# Nanobody swaps against a KEOPS complex subunit

A tyrosine projected from a strand of the target, a KEOPS complex subunit from Fervidicoccus fontis, where two loops of a nanobody binder converged on it. Structures and outcomes alike came from computational prediction, with nothing measured in a laboratory.

Target sequence: MKKLNENLFNIKADIQISLTNENLCKSIINSLVPDDLTSSPELQVKTYNLKTSILIQIVYKGINILTVRNTIEDYINSIETVINSIKGAKEKL

Starting nanobody: QVQLVESGGALVQPGGSLRLSCAASGFTGTYPIARWYRQAPGKEREWVAGMFTSTGETSYEDSVKGRFTISRDDARNTVYLQMNSLKPEDTAVYYCNVEDYDDYWGQGTQVTVSS

The predicted pose of the binder on its target:
Amino acid sequence: MKKLNENLFNIKADIQISLTNENLCKSIINSLVPDDLTSSPELQVKTYNLKTSILIQIVYKGINILTVRNTIEDYINSIETVINSIKGAKEKL
Amino acid sequence: QVQLVESGGALVQPGGSLRLSCAASGFTGTYPIARWYRQAPGKEREWVAGMFTSTGETSYEDSVKGRFTISRDDARNTVYLQMNSLKPEDTAVYYCNVEDYDDYWGQGTQVTVSS
Repeated sequence: MKKLNENLFNIKADIQISLTNENLCKSIINSLVPDDLTSSPELQVKTYNLKTSILIQIVYKGINILTVRNTIEDYINSIETVINSIKGAKEKL
Repeated sequence: QVQLVESGGALVQPGGSLRLSCAASGFTGTYPIARWYRQAPGKEREWVAGMFTSTGETSYEDSVKGRFTISRDDARNTVYLQMNSLKPEDTAVYYCNVEDYDDYWGQGTQVTVSS
């Protein structure tokens, strides 16, 4: 049966993160850009920014939806790491 | 083939208004972000305004906030910059930028604000 080799999923997810700090936004974008460059044929990820907002666009065409979940989780973890790094520096001041 | 064409640049008096247009062609779908930049003679190109096309969120450089409005007409695949209360320091070439994985730029349109 070859029907299982066709893409079961065509997923586009747009995740907007609105911040209040332009420098935080720049720091987060800089931490994410290398991951965008590692997109695969099934999975395209790109981040875009406005002054204080970030848009993460995920386009997935494949058979394993857990790929999308793992991608989102990786981006959230990267963002949390940047936020915690900045909070730590401010609290020591 | 992707093309961006700006129009609407003109000579206006201080306090006047202009609407700039950026017609996009050659995209096979919508693009996620559109921006306006400007470059005054002898200065570096600076960001002016931007929008996420999927959510409609907009953002502005501080000196134009409240005076300029970025918008989009999905049916025409055109981005606008409404410019009100123009000042001499707004004099520049205005560039449309669209990013869809790659950056795309128009040729620019000249805006001159003088009495």

Residues are numbered sequentially along each chain, not by an antibody convention. The tyrosine, target Y48, met binder P32 and I33 from CDR1 and E99 and Y101 from CDR3. CDR2 also reached it through F52, and made hydrogen bonds to target D14, Q16, S18 and S53. Each trial applied one swap to the current lead, the best design up to that point.

## R to W at position 35

Swapping R to W at position 35, in CDR1, was predicted to weaken binding greatly. The arginine had only grazed target N49, yet the variant could not be placed with confidence, a loss that so faint a contact did not explain.

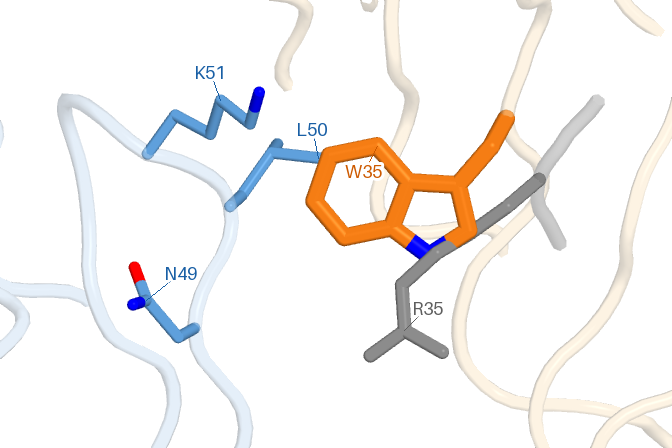
R to W at position 35, with the old side chain gray, the new one orange and target N49, L50 and K51 blue. Here and below, any dashes link polar atoms that lie close in one sampled model; the text follows the consensus of the predictions, so the two can differ.

## E to L at position 99

The modelled interface deteriorated sharply with E to L at position 99, in CDR3. The glutamate had formed a salt bridge with target K46 and rested on Y48. Leucine gave no reliable complex, suggesting that a hydrophobic side chain could not replace the acid.

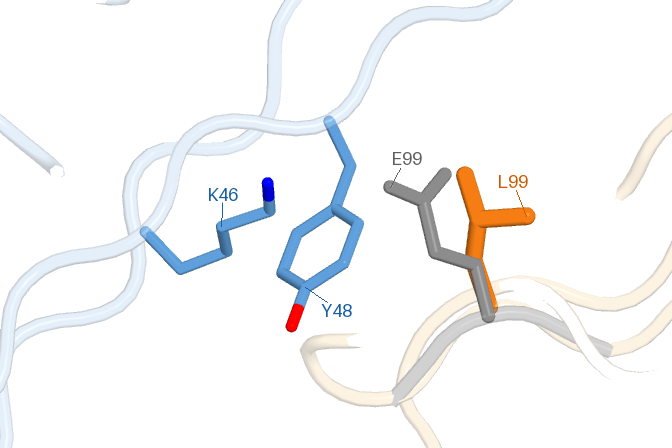
E to L at position 99, overlaid on the earlier pose beside target K46 and Y48.

## F to Y at position 52

In CDR2, F to Y at position 52 greatly weakened predicted binding. The phenylalanine had nestled among target Q16, Y48, N49, L50, S53, I54 and L55. Tyrosine left the pose uncertain, perhaps because its hydroxyl was hard to accommodate there.

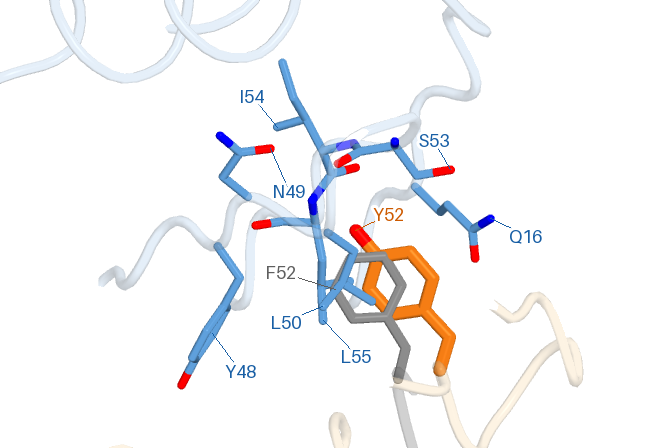
F to Y at position 52 among target Q16, Y48, L50 and L55.

## F to Q at position 52

With F to Q at position 52, the modelled interface deteriorated severely. No dependable pose emerged; flexible, polar glutamine probably could not reproduce the ring's packing against target Y48, L50 and L55.

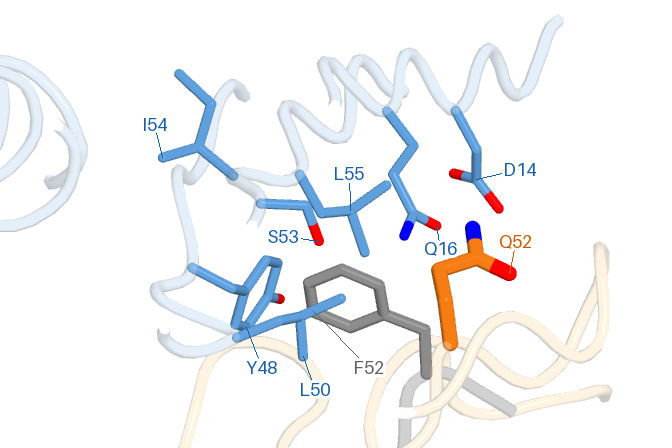
F to Q at position 52 near target D14, Q16, Y48 and L55.

## F to W at position 52

Predicted binding was essentially unchanged by F to W at position 52, and the lead kept phenylalanine. Tryptophan preserved the packing and added a hydrogen bond to target S53. Binder R35, W47 and S59 gained contacts along target N49 to K51, while binder T55 and E57 lost contacts with target Q16, possibly offsetting the gains.

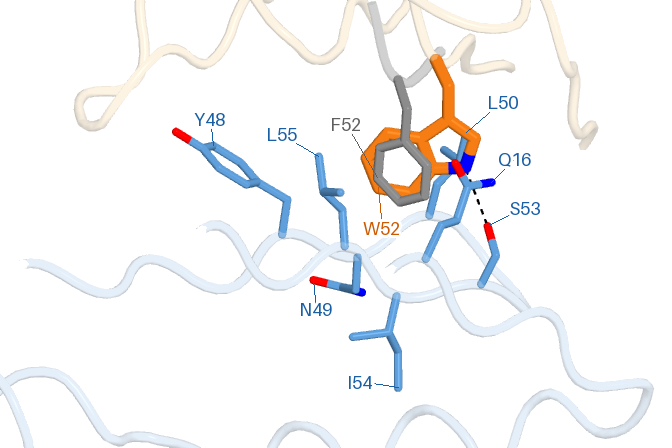
F to W at position 52 among target Q16, Y48, L50 and S53.

## F to L at position 52

Changing F to L at position 52 was predicted to weaken binding drastically. The ring's contacts gave way to an uncertain pose, implying that hydrophobicity without a broad aromatic face was insufficient.

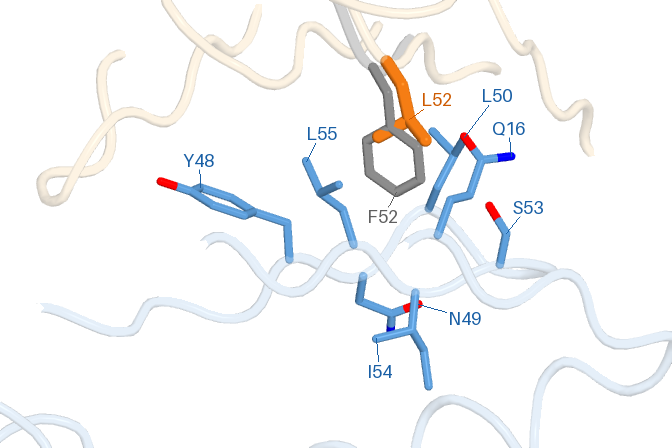
F to L at position 52 beside target Y48, L50 and L55.

## Y to F at position 101

The modelled interface improved with Y to F at position 101, in CDR3, and this variant became the current lead. Phenylalanine retained the packing on target Q44 and K46 and the backbone hydrogen bond to Y48, while also reaching V45, Q57 and V59. Binder D100 gained a hydrogen bond to target Q57, although binder W47 left target K51. Removing the hydroxyl may have let the ring settle against the nonpolar valines.

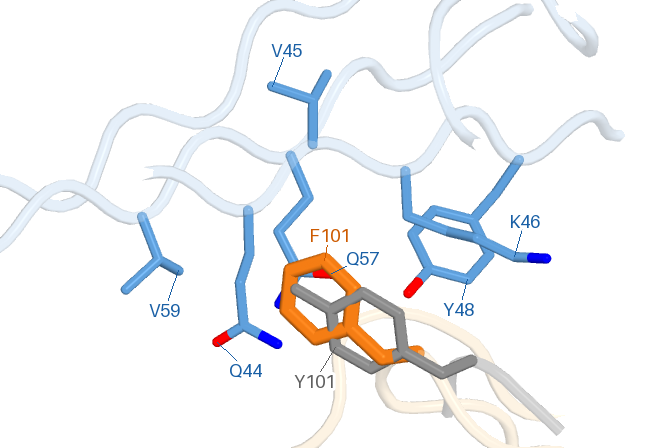
Y to F at position 101 with target Q44, V45, K46, Y48, Q57 and V59.

## F to L at position 52, alongside F101

Repeated on the new lead, F to L at position 52 again greatly weakened predicted binding. Leucine held target Q16 and L50 but lost Y48, N49 and S53 to L55, consistent with a side chain too small for the site.

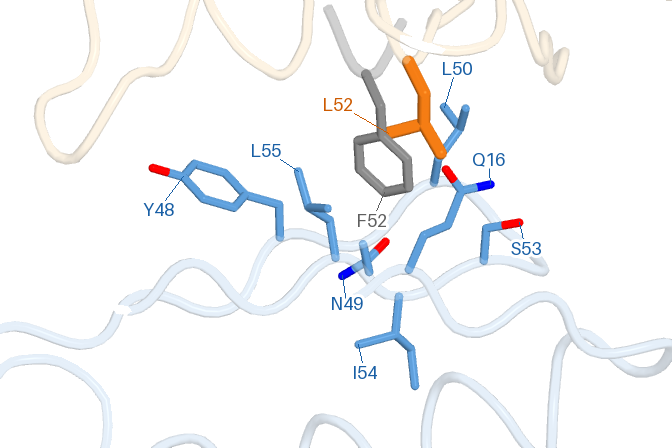
F to L at position 52 near target Q16, Y48, L50 and L55.

## D to E at position 100

Swapping D to E at position 100, in CDR3, was predicted to weaken binding. Aspartate had hydrogen-bonded to target Q57, whereas the longer glutamate merely brushed K12, Y48 and Q57. Binder F101 also lost its packing on target Q57. With charge conserved, length was the likely problem.

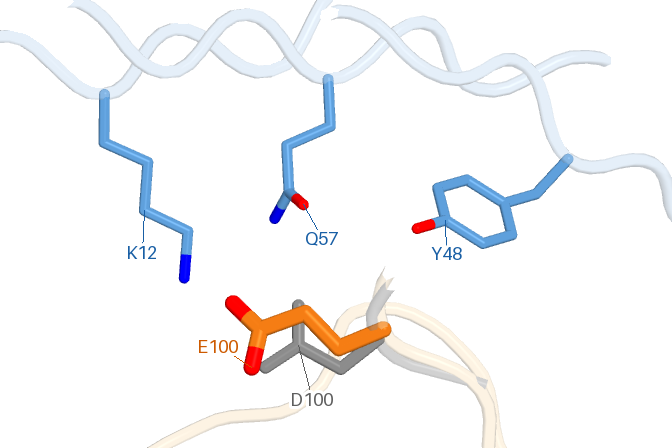
D to E at position 100 near target K12, Y48 and Q57.

## T to Q at position 55

The modelled interface held steady with T to Q at position 55, in CDR2, and the swap was not kept. Glutamine still lay against target Q16 but lacked threonine's hydrogen bond to it, which therefore seemed dispensable.

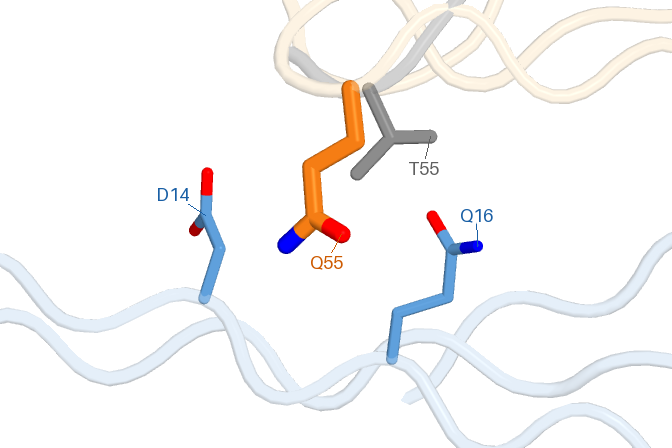
T to Q at position 55 beside target D14 and Q16.

## E to D at position 57

Shortening E to D at position 57, in CDR2, made little difference to predicted binding, so the lead stood. Aspartate kept the hydrogen bonds to target Q16 and S53 but no longer reached S18.

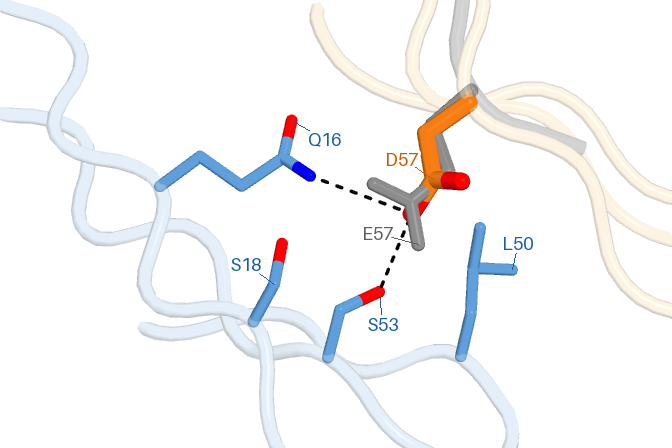
E to D at position 57 with target Q16, S18, L50 and S53.

## R to A at position 35

The modelled interface deteriorated with R to A at position 35. Alanine had no lasting target contact, while arginine had lightly touched target N49. Since tryptophan also fared poorly, arginine may have supported the binder's own structure, though the contacts did not establish this.

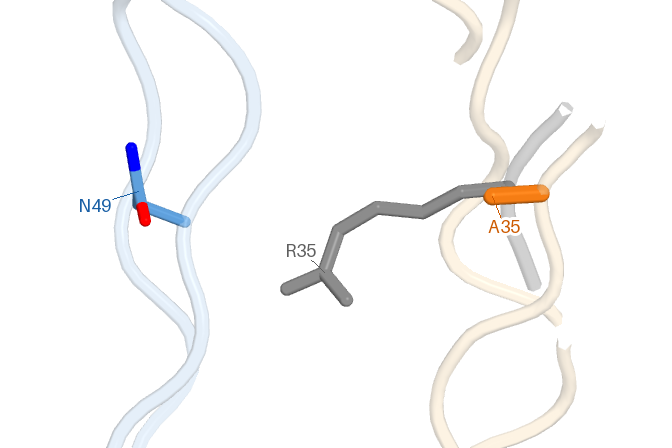
R to A at position 35 near target N49.

## T to F at position 58

Replacing threonine in CDR2, T to F at position 58 left predicted binding about level and was not adopted. Both residues only skimmed target L50, and new packing of binder E57 on target S53 brought no evident benefit.

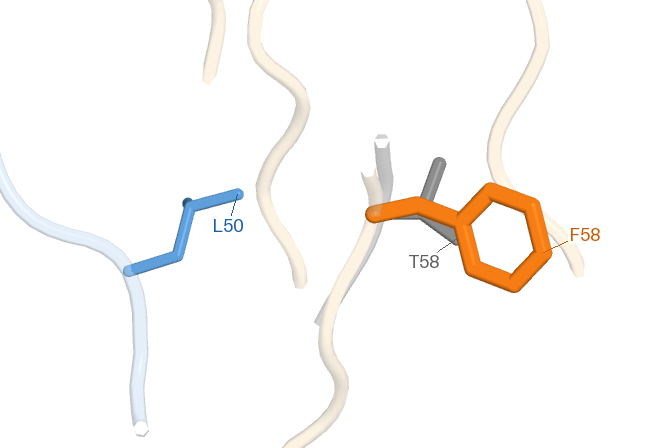
T to F at position 58 beside target L50.

## E to Q at position 57

No appreciable change in predicted binding followed E to Q at position 57, and glutamate stayed. The amide kept the hydrogen bond and packing with target Q16 but lost the bonds to S18 and S53. Neither those bonds nor the charge appeared essential.

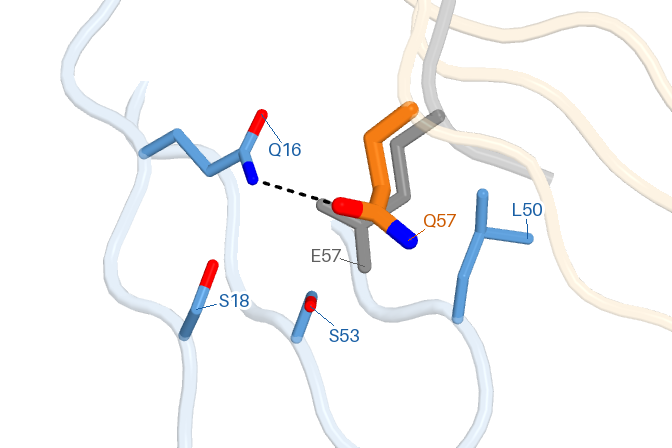
E to Q at position 57 with target Q16, S18, L50 and S53.

## S to V at position 54

The swap of S to V at position 54, in CDR2, was roughly neutral for the modelled interface and was not carried forward. Packing against target D14 replaced a hydrogen bond to it, apparently an even exchange.

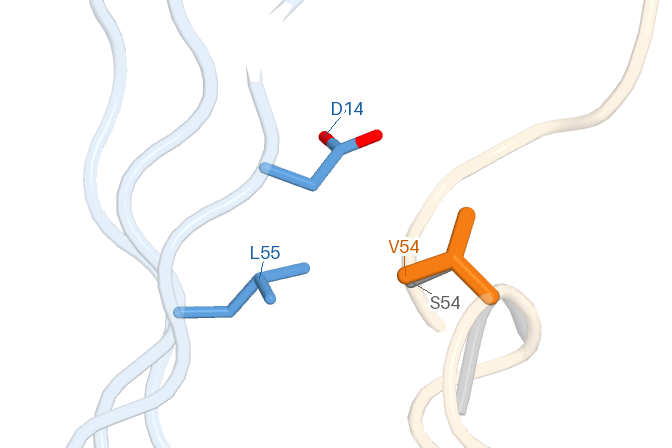
S to V at position 54 near target D14 and L55.

## D to V at position 100

Predicted binding fell steeply with D to V at position 100. Valine could not supply the hydrogen bond to target Q57 and scarcely met Y48. Binder F101 again lost target Q57, and binder K65 approached the like-charged target K51. As with glutamate, the result suggested that aspartate helped seat the neighbouring ring.

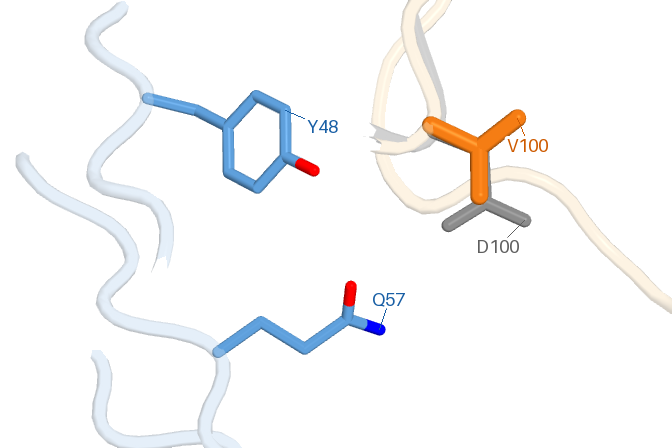
D to V at position 100 beside target Y48 and Q57.

## E to H at position 99

Changing E to H at position 99 made the modelled interface far worse. In place of glutamate's contacts with target K46 and Y48, there was no trustworthy pose. Histidine, like leucine, removed a negative charge near the lysine, although altered shape could also have mattered.

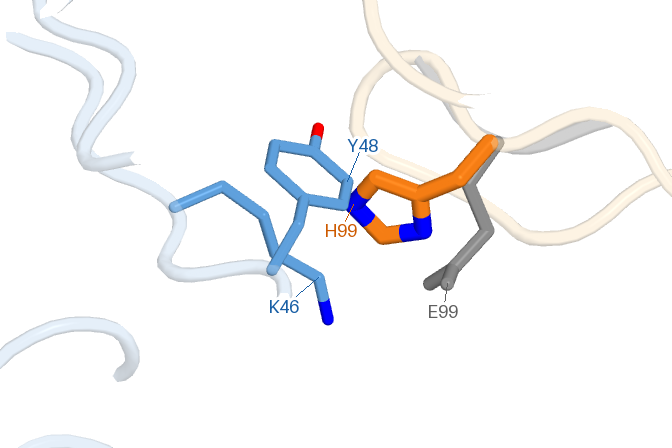
E to H at position 99, overlaid on the earlier pose beside target K46 and Y48.

## T to I at position 58

Swapping T to I at position 58 was predicted to strengthen binding, and the variant became the current lead. Isoleucine, like threonine, hardly touched target L50, so the benefit was probably indirect. Binder S54 gained packing on target D14, and binder E57 on target L50 and S53. Binder E99 lost its salt bridge with target K46, suggesting that this pairing alone did not explain the preference for glutamate.

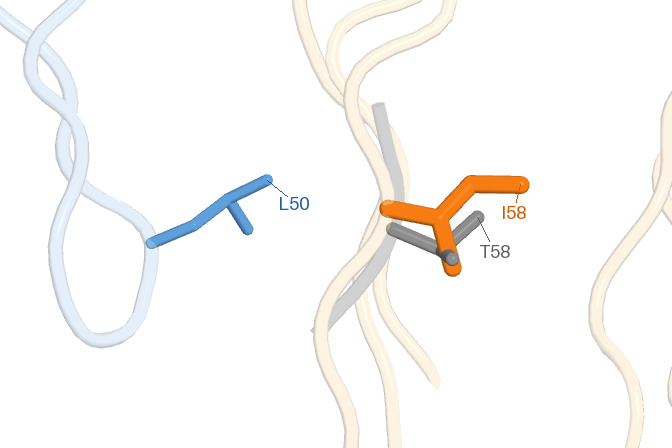
T to I at position 58 beside target L50.

## What the target wanted from a binder

The best design combined Y to F at position 101 with T to I at position 58. Its predicted binding was far stronger than that of the start, and its interface was modelled with moderate confidence.

Final nanobody: QVQLVESGGALVQPGGSLRLSCAASGFTGTYPIARWYRQAPGKEREWVAGMFTSTGEISYEDSVKGRFTISRDDARNTVYLQMNSLKPEDTAVYYCNVEDFDDYWGQGTQVTVSS

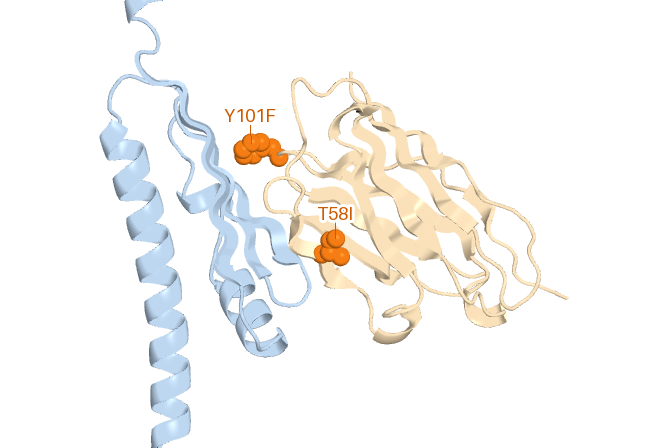
The final complex, with the target pale blue, the binder pale orange and the side chains that differ from the start as orange spheres.

The predictions favored two aromatic anchors on the target's strands. Binder position 52 needed phenylalanine or tryptophan against target Y48, L50 and L55, while position 101 did better with phenylalanine than tyrosine beside target V45 and V59. Supporting these, the binder did best with D100 bonded to target Q57, E99 against target Y48, arginine at 35 and isoleucine at 58. Binder positions 54, 55 and 57 each tolerated losing hydrogen bonds.

The predictions argued against leucine, glutamine or tyrosine at 52, a longer acid or valine at 100, leucine or histidine at 99, and tryptophan or alanine at 35, however little that arginine seemed to touch the target.